The target is an S9 family peptidase from Flavobacterium, possibly a single domain of it. Its binding site is a set of strands carrying aromatic and basic side chains, bordered by largely polar loops.

Target sequence: MKKLTFLLFFVFAAATAQKADRTNFGSLQNIKASDYAVTFTSNFSKTGGSNEPFKMVFINTITGKTNEVVLAEKTNIRKVHTDIEANFLGSKFVVVECYSEVEKRLPKASGFVSKLYLISLNDFKVTPISTEDFSLKNWQINTKTNKIVFIEQENGMKDLSGEVQKIMVFDLDNGTKREVFSNN

The starting design is a helical minibinder of 67 residues: VDLALYLLVFVREVREHPDDAEPIFRAISGLFRRRANRDKSLSPAEKRRLIRQFEQAARREMRRILQ

Here is the predicted structure of the unmutated complex.
């Protein structure tokens, strides 16, 4: 092996072995009626200007196996609901409320919106509930009907009539959603 | 970076969810910091000042809302 090739591999291996970012863990929560707990991670950077999206770490408390989940770029987690007494596509899951940066598309639009995600404990697949470019106002889960009902609003106004708002229903049995009312 | 708009939305979110005020502060403050850090029209000192201004104003509003 030539010295230059070995040196290049050594430098590359040393760079990959360096922990440029140090992980910090947030609040730890058990996920009700499951084998899992969940926490958040964030990175500390020596540059001071580096930010990373929040990551979630799911821990199987029997096996110790972990699964990392990142929702989207430019997204910060507000709250993870770990006490859901319903199933999504037959599996235990968590509901995640977060804020995501968005491009301002309408007058008086904010630079971010509130969003709702589901994460299945079967496969850790992330399912977006709220509509792209709409901001979540509120939501409720109905465990009897196995549905999430939520209200979302357009980010900004087209005119002086106020924000367009929609009432939505998400079906936890089949993963479909529909609009049931709009003030447009 | 629009500090006033971020603060307005922050206040609205805390008023709606007072029990979640600290998570809301961390999440929105992190978004503001990320946005300010990407703003190439700002010097490093201006970025630090804007971030401090937002966080201080947000903490003041939290105390006012939660008392």
């Amino acid at each position: 092996m030539k010295k230059l090739t070995f040196l290049l591999f050594f430098v590359f291996a040393a760079a990959t072995a360096q922990k440029a970012d140090r992980t910090n863990f947030g609040s730890l929560q058990n996920i009700k009626a499951s084998d899992y707990a969940v926490t958040f991670t964030s990175n500390f950077s020596k540059t001071g200007g580096s930010n990373e999206p929040f990551k979630m770490v799911f821990i199987n408390t029997i096996t110790g196996k972990t699964n990392e989940v990142v929702l989207a770029e430019k997204t910060n987690i507000r709250k993870v609901h770990t006490d859901i007494e319903a199933n999504f596509l037959g599996s235990k899951f968590v509901v995640v409320e977060c804020y995501s940066e968005v491009e301002k598309r309408l007058p008086k639009a904010s630079g971010f919106v509130s969003k709702l995600y589901l994460i299945s404990l079967n496969d850790f697949k992330v399912t977006p509930i709220s509509t792209e470019d709409f901001s979540l106002k509120n939501w409720q889960i109905n465990t009897k009907t196995n549905k999430i009902v939520f209200i979302e609003q357009e980010n900004g106004m087209k005119d002086l009539s106020g924000e367009v708002q929609k009432i939505m229903v998400f079906d936890l049995d089949n993963g479909t959603k529909r609009e049931v009312f709009s003030n447009n | 970076v629009d500090l006033a708009l971020y603060l307005l939305v922050f206040v609205r979110e805390v008023r709606e969810h007072p029990d979640d005020a600290e998570p809301i502060f961390r999440a929105i403050s992190g978004l503001f910091r990320r946005r300010a850090n990407r703003d190439k029209s700002l010097s490093p000192a201006e970025k630090r000042r804007l971030i401090r201004q937002f966080e201080q104003a947000a903490r003041r509003e939290m105390r006012r809302i939660l008392q």

At the center of the site, target Tyr99 and Phe112 meet the binder's first two helices. Target Arg78 and Lys79 offer positive charge, while target Asn51, Asn76 and Glu101 offer polar partners to helix 2. All structures and effects on binding here are computed rather than measured, so they may be mistaken.

Each mutant is made from the running best, initially the starting design, and compared with it. Residues belong to the binder unless marked as the target's.

## Mutant 1

Changing valine 9 to isoleucine, aspartate 20 to glycine and glycine 30 to serine is predicted to impair binding severely. In the running best, Val9 rests against target Phe112, Gly30 grazes target Asn76, and Asp20, in a loop, forms salt bridges with target Arg78 and Lys79. The mutant cannot be placed reliably on the target. Losing the salt bridges is a plausible cause, though the substitutions are not tested separately.

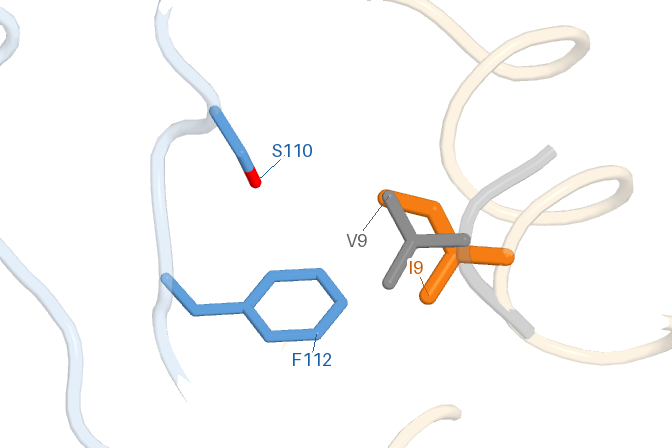
Valine 9 to isoleucine near target Ser110 and Phe112, with the old side chain gray, the new one orange and target residues blue. Dashes in these pictures mark polar contacts in a single prediction; only those that persist from model to model count as bonds in the text.

## Mutant 2

With arginine 12 to phenylalanine, glutamate 13 to leucine, alanine 27 to histidine and leucine 31 to arginine, computed binding drops sharply. Leucine cannot keep the hydrogen bond from Glu13 to target Tyr99. On helix 2, Ala27 lies against target Asn76 and Tyr99, and Leu31 against both central aromatic rings. No dependable complex emerges, perhaps because these positions resist added bulk or charge.

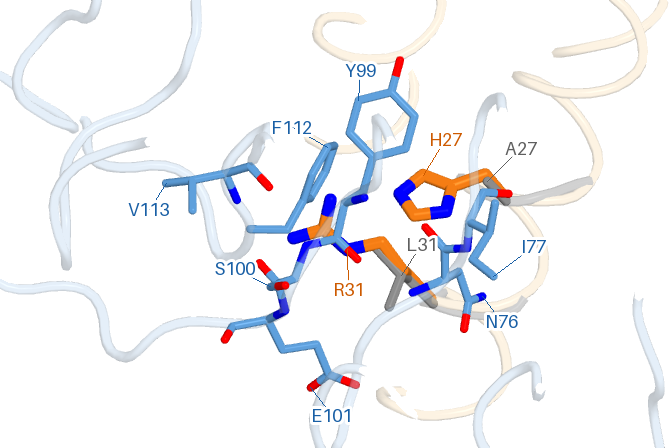
Leucine 31 to arginine and alanine 27 to histidine, overlaid on the earlier pose, near target Asn76, Tyr99 and Phe112.

## Mutant 3

Tyrosine 6 to arginine, alanine 27 to glutamate, leucine 31 to alanine and arginine 34 to histidine together rank far lower. Tyr6 and Leu31 normally cover target Phe112, while Arg34 pairs with target Glu101 and hydrogen bonds to target Asn76 and the Glu52 backbone. The new arrangement is uncertain, but both nonpolar packing and polar anchoring probably suffer.

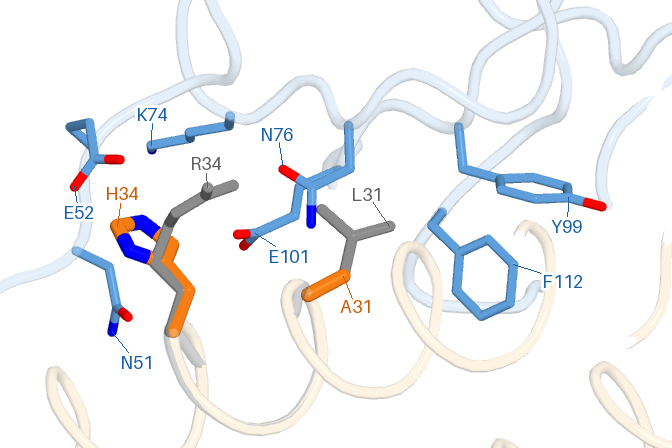
Arginine 34 to histidine and leucine 31 to alanine, overlaid on the earlier pose, near target Asn76, Glu101 and Phe112.

## Mutant 4

The combination of isoleucine 24 to phenylalanine, alanine 27 to glycine and arginine 33 to tyrosine is predicted to be strongly deleterious. All lie on helix 2, where Ile24 fits against target Arg78 and Tyr99, and Arg33 against target Asn51. With no trustworthy bound model, we can only infer that the ring at 24 fits poorly or that glycine loosens the helix.

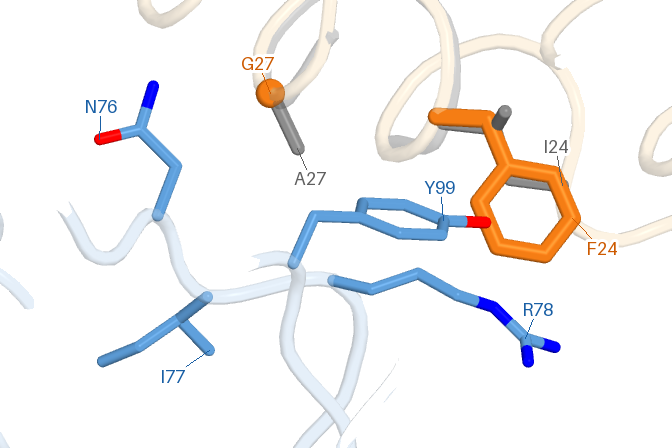
Isoleucine 24 to phenylalanine and alanine 27 to glycine, overlaid on the earlier pose, near target Asn76, Arg78 and Tyr99.

## Mutant 5

Computed binding falls steeply with valine 9 to tryptophan, aspartate 20 to leucine, alanine 27 to glycine and leucine 31 to arginine. This removes the acid facing target Arg78 and Lys79, and brings bulk and charge to positions that touch target Phe112. Any of these could explain why the binder finds no clear placement.

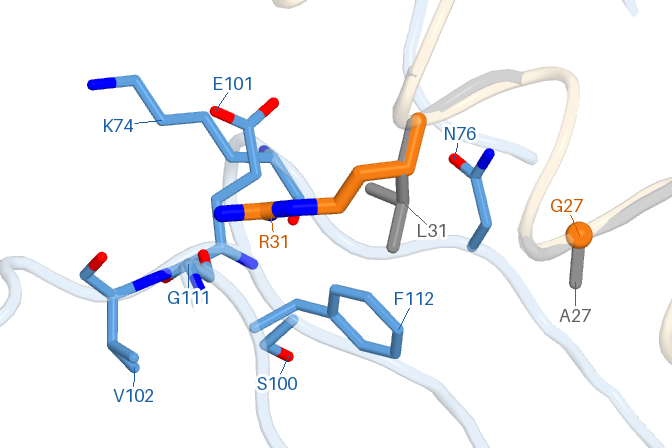
Leucine 31 to arginine and alanine 27 to glycine, overlaid on the earlier pose, near target Asn76, Glu101 and Phe112.

## Mutant 6

This mutant changes aspartate 20 to asparagine, proline 23 to alanine and glycine 30 to isoleucine, and ranks far lower. Pro23 and Gly30 only skim target Arg78 and Asn76, respectively, and the new contacts are unresolved. Asparagine keeps roughly the shape of aspartate without its charge, suggesting that the salt bridges matter, although isoleucine could also crowd the interface.

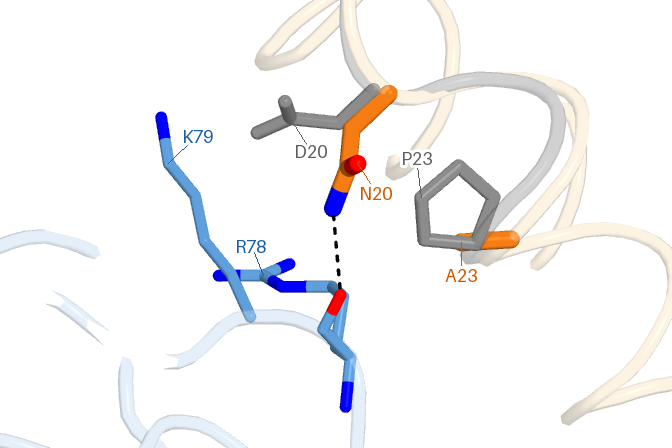
Aspartate 20 to asparagine and proline 23 to alanine beside target Arg78 and Lys79.

## Mutant 7

Glutamate 13 to glutamine, isoleucine 24 to methionine and arginine 34 to glutamate are together predicted to impair binding greatly. The first two alter side chains touching target Tyr99. The third puts an acid where arginine paired with target Glu101, so repulsion is plausible, though no reliable structure shows it.

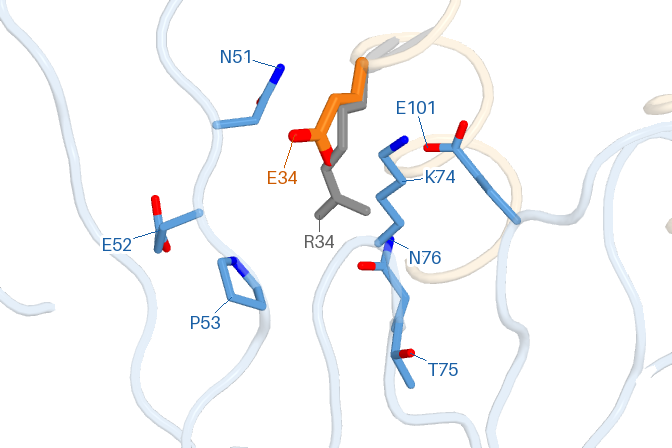
Arginine 34 to glutamate, overlaid on the earlier pose, near target Glu52, Asn76 and Glu101.

## Mutant 8

A much lower rank follows from glutamate 13 to aspartate, aspartate 20 to glutamine, isoleucine 24 to alanine and alanine 27 to valine. The bound geometry is again unsettled. Shorter side chains at 13 and 24 may fall short of target Tyr99, glutamine cannot form salt bridges, and branched valine may sit awkwardly against target Asn76.

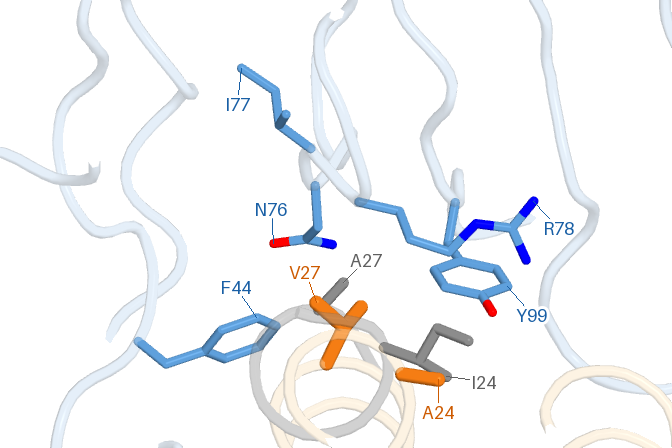
Alanine 27 to valine and isoleucine 24 to alanine near target Asn76, Arg78 and Tyr99.

## Mutant 9

Changing leucine 5 to serine, proline 23 to glutamate and serine 43 to threonine is predicted to improve binding. On helix 1, Ser5 gives up the leucine's contact with target Ser110. Glu23, like proline, only brushes target Arg78, and loop position 43 has no lasting contact before or after.

Elsewhere, His17 gains a hydrogen bond to the backbone of target Lys137 and Ala27 meets target Arg78. However, Arg34 loses its bond to target Glu52, and Asp20 nears the like charge of target Glu97. These mixed changes do not clearly explain the gain. All three substitutions are carried forward in the new running best.

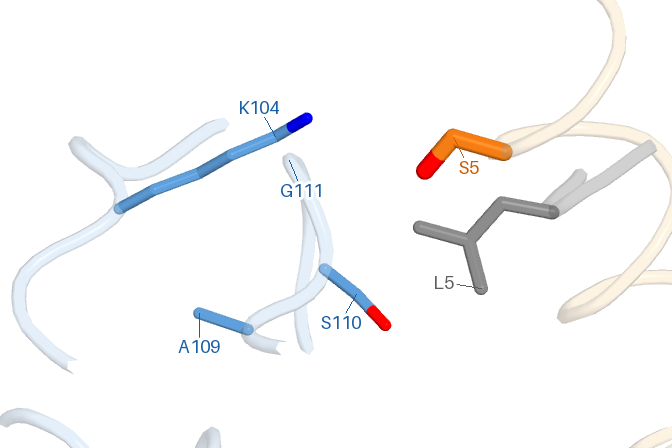
Leucine 5 to serine near target Lys104 and Ser110.

## Mutant 10

With valine 9 to leucine, aspartate 20 to tyrosine, isoleucine 28 to tyrosine and arginine 33 to histidine, computed binding goes far down. Tyr20 trades the salt bridges for a hydrogen bond to target Gln29 and contact with target Phe40. Tyr28 still touches both central rings, and position 33 moves its hydrogen bond from the backbone of target Gly48 to that of Thr47. But the binder shifts: positions 6 and 9 leave target Phe112, and Glu13 leaves target Tyr99. The new contacts apparently cannot compensate.

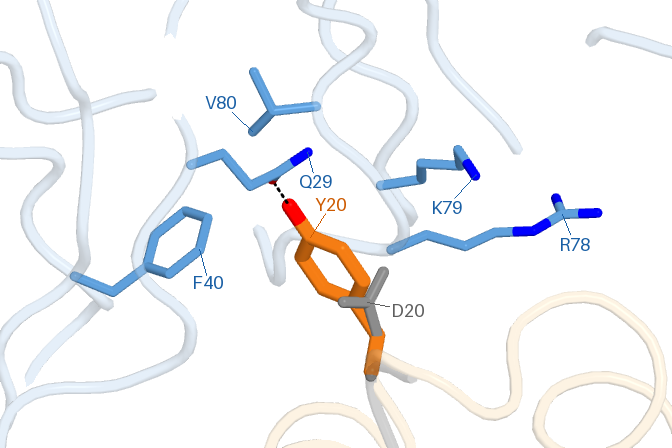
Aspartate 20 to tyrosine, with the old binder overlaid on the new pose, near target Gln29, Phe40, Arg78 and Lys79.

## Mutant 11

Valine 9 to leucine, histidine 17 to asparagine, arginine 26 to glutamate and glutamate 55 to glycine are jointly predicted to be highly deleterious. Leu9 keeps contact with target Phe112 and adds target Ser110. Asn17 lacks the bond to target Lys137, Glu26 loses the arginine's faint contacts, and Leu31 parts from target Glu101. These modest losses hardly explain so large a drop; glycine may also destabilize helix 3.

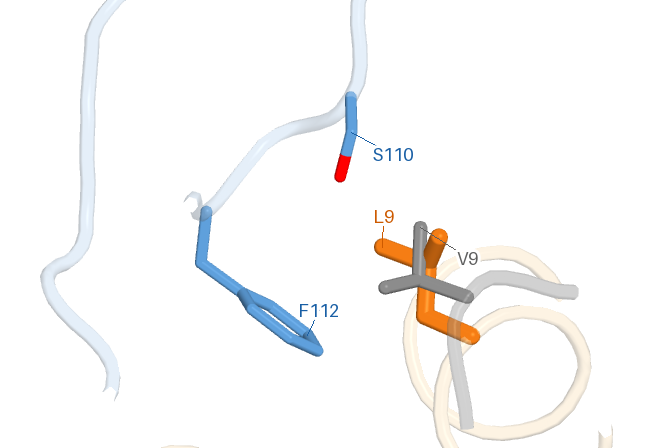
Valine 9 to leucine beside target Ser110 and Phe112.

## Mutant 12

The mutant combining glutamate 23 to phenylalanine, threonine 43 to serine and arginine 49 to glutamate ranks much lower. Phe23 nestles against target Phe40, Phe54 and Arg78, while positions 43 and 49 remain without steady partners. His17 loses target Lys137 and Ala27 loses target Arg78, although other contacts form. The cause is unclear, but added hydrophobic contact evidently does not guarantee a higher rank.

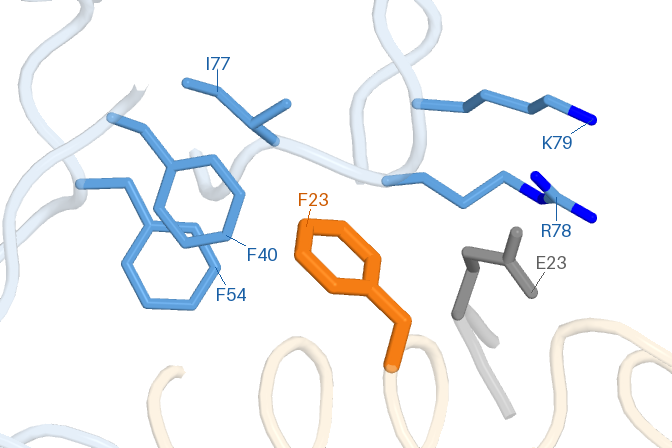
Glutamate 23 to phenylalanine near target Phe40, Phe54 and Arg78.

## Mutant 13

The combination of glutamate 16 to alanine, arginine 26 to tyrosine, alanine 27 to serine and glutamate 46 to glutamine is predicted to be beneficial. Ser27 stays against target Tyr99 and adds hydrogen bonds to the backbone of target Asn76 and Ile77. Serine seems small enough to fit while offering the strand a hydroxyl. Tyr26 lies against target Gly48, where the absence of a side chain may let a ring approach closely. Ala16 and Gln46 make no persistent contact.

The same target loop gains further partners, as Phe25 meets its Gly48, Ser29 its Gly49 and Arg33 its Ser45. No substitution can be credited alone, and all four enter the running best.

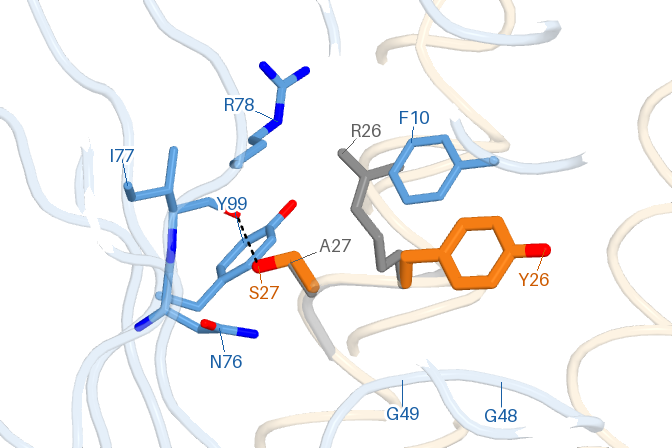
Alanine 27 to serine and arginine 26 to tyrosine, with the old binder overlaid on the new pose, near target Gly48, Asn76, Ile77 and Tyr99.

## Mutant 14

Changing serine 27 to tyrosine, leucine 31 to isoleucine, arginine 33 to glutamine and arginine 34 to glutamine sends computed binding sharply down. No credible complex results. Tyrosine is probably too large for the serine's place, and the shorter glutamines may miss the arginines' hydrogen bonds, including those from Arg34 to the backbone of target Glu52, Glu73 and Thr75.

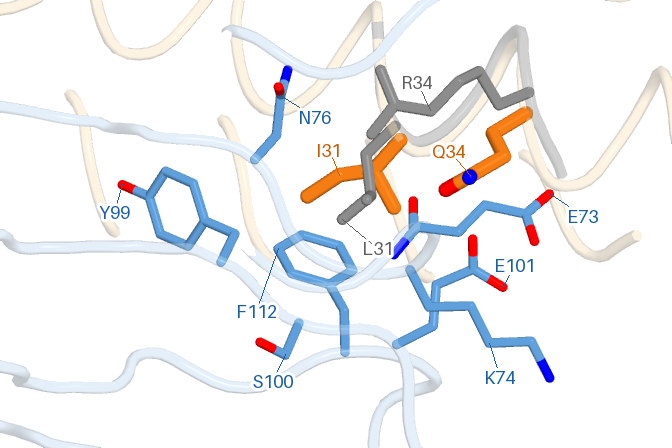
Arginine 34 to glutamine and leucine 31 to isoleucine, overlaid on the earlier pose, near target Glu73, Tyr99 and Phe112.

## Mutant 15

Serine 5 to arginine, leucine 8 to arginine and arginine 48 to lysine together rank lower. Arg5 reaches the backbone of target Ala109 with a hydrogen bond, but brings positive charge near target Lys104, which may outweigh it. Positions 8 and 48 have no stable target contact in either design, so any effect there is probably indirect.

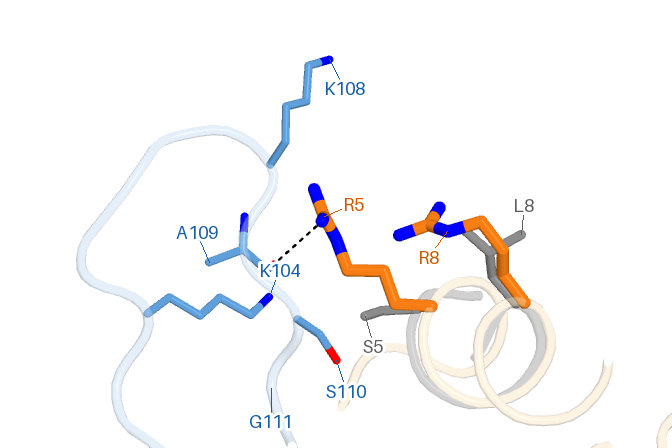
Serine 5 to arginine and leucine 8 to arginine, shown with target Lys104 and Ala109.

## Mutant 16

Glutamate 23 to methionine, arginine 35 to glutamate and glutamate 55 to alanine are together predicted to be about neutral. Met23 contacts target Phe40, Phe54, Ile77 and Arg78. Position 35 exchanges contact with target Glu101 for a salt bridge with target Arg105, and Ala55 touches target Thr47 without the former hydrogen bond. The binder shifts, with helix 1 gaining contacts while Ser27 loses a bond to the backbone of target Asn76. Gains and losses appear to cancel, and the running best stands.

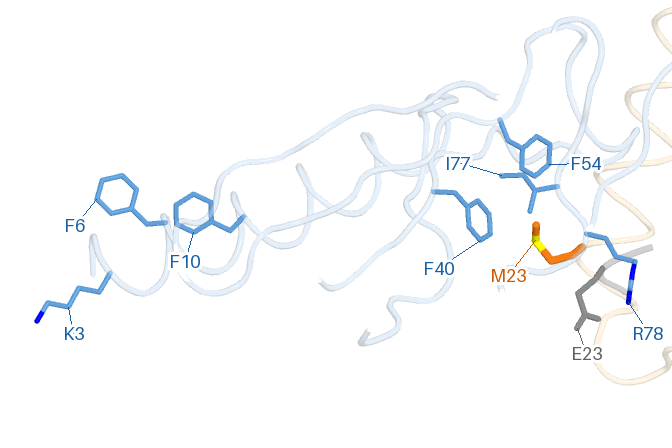
Glutamate 23 to methionine near target Phe40, Phe54, Ile77 and Arg78.

## What the target wants

The best design overall is mutant 13, which includes the substitutions of mutant 9 and ranks far above the start: VDLASYLLVFVREVRAHPDDAEEIFYSISGLFRRRANRDKSLTPAQKRRLIRQFEQAARREMRRILQ

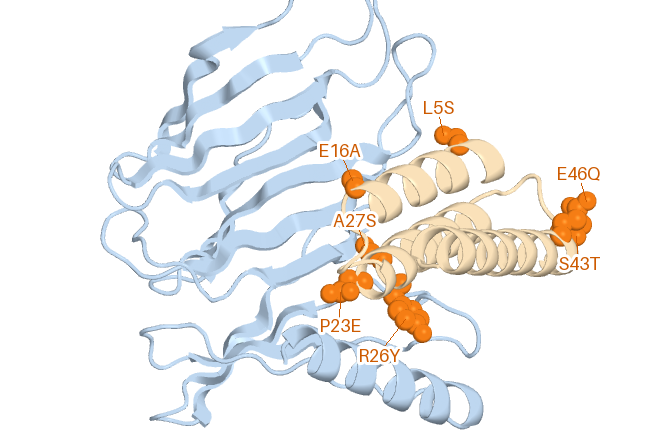
The final complex, with the target pale blue, the binder pale orange and side chains that differ from the start as orange spheres.

In this confidently modelled interface, the predictions favor a hydrophobic center, with Tyr6 and the aliphatic Val9, Ile24, Ile28 and Leu31 covering target Tyr99 and Phe112. Around it, they favor glutamate at 13 to hydrogen bond with target Tyr99, aspartate at 20 for target Arg78 and Lys79, and a small residue at 27, preferably serine, against the target strand. Toward the loops, they favor aromatic rings at 25 and 26 over target Gly48, arginines at 33 and 34 to reach the target backbone, and arginine at 38 for target Glu73 and Glu101.

The predictions disfavor removing the charge at 20, enlarging Val9, replacing Glu13, Ile24, Leu31 or Arg34, putting glycine or a large side chain at 27, and placing positive charge near target Lys104. Since every mutant combines several substitutions, these preferences remain inferences about individual positions.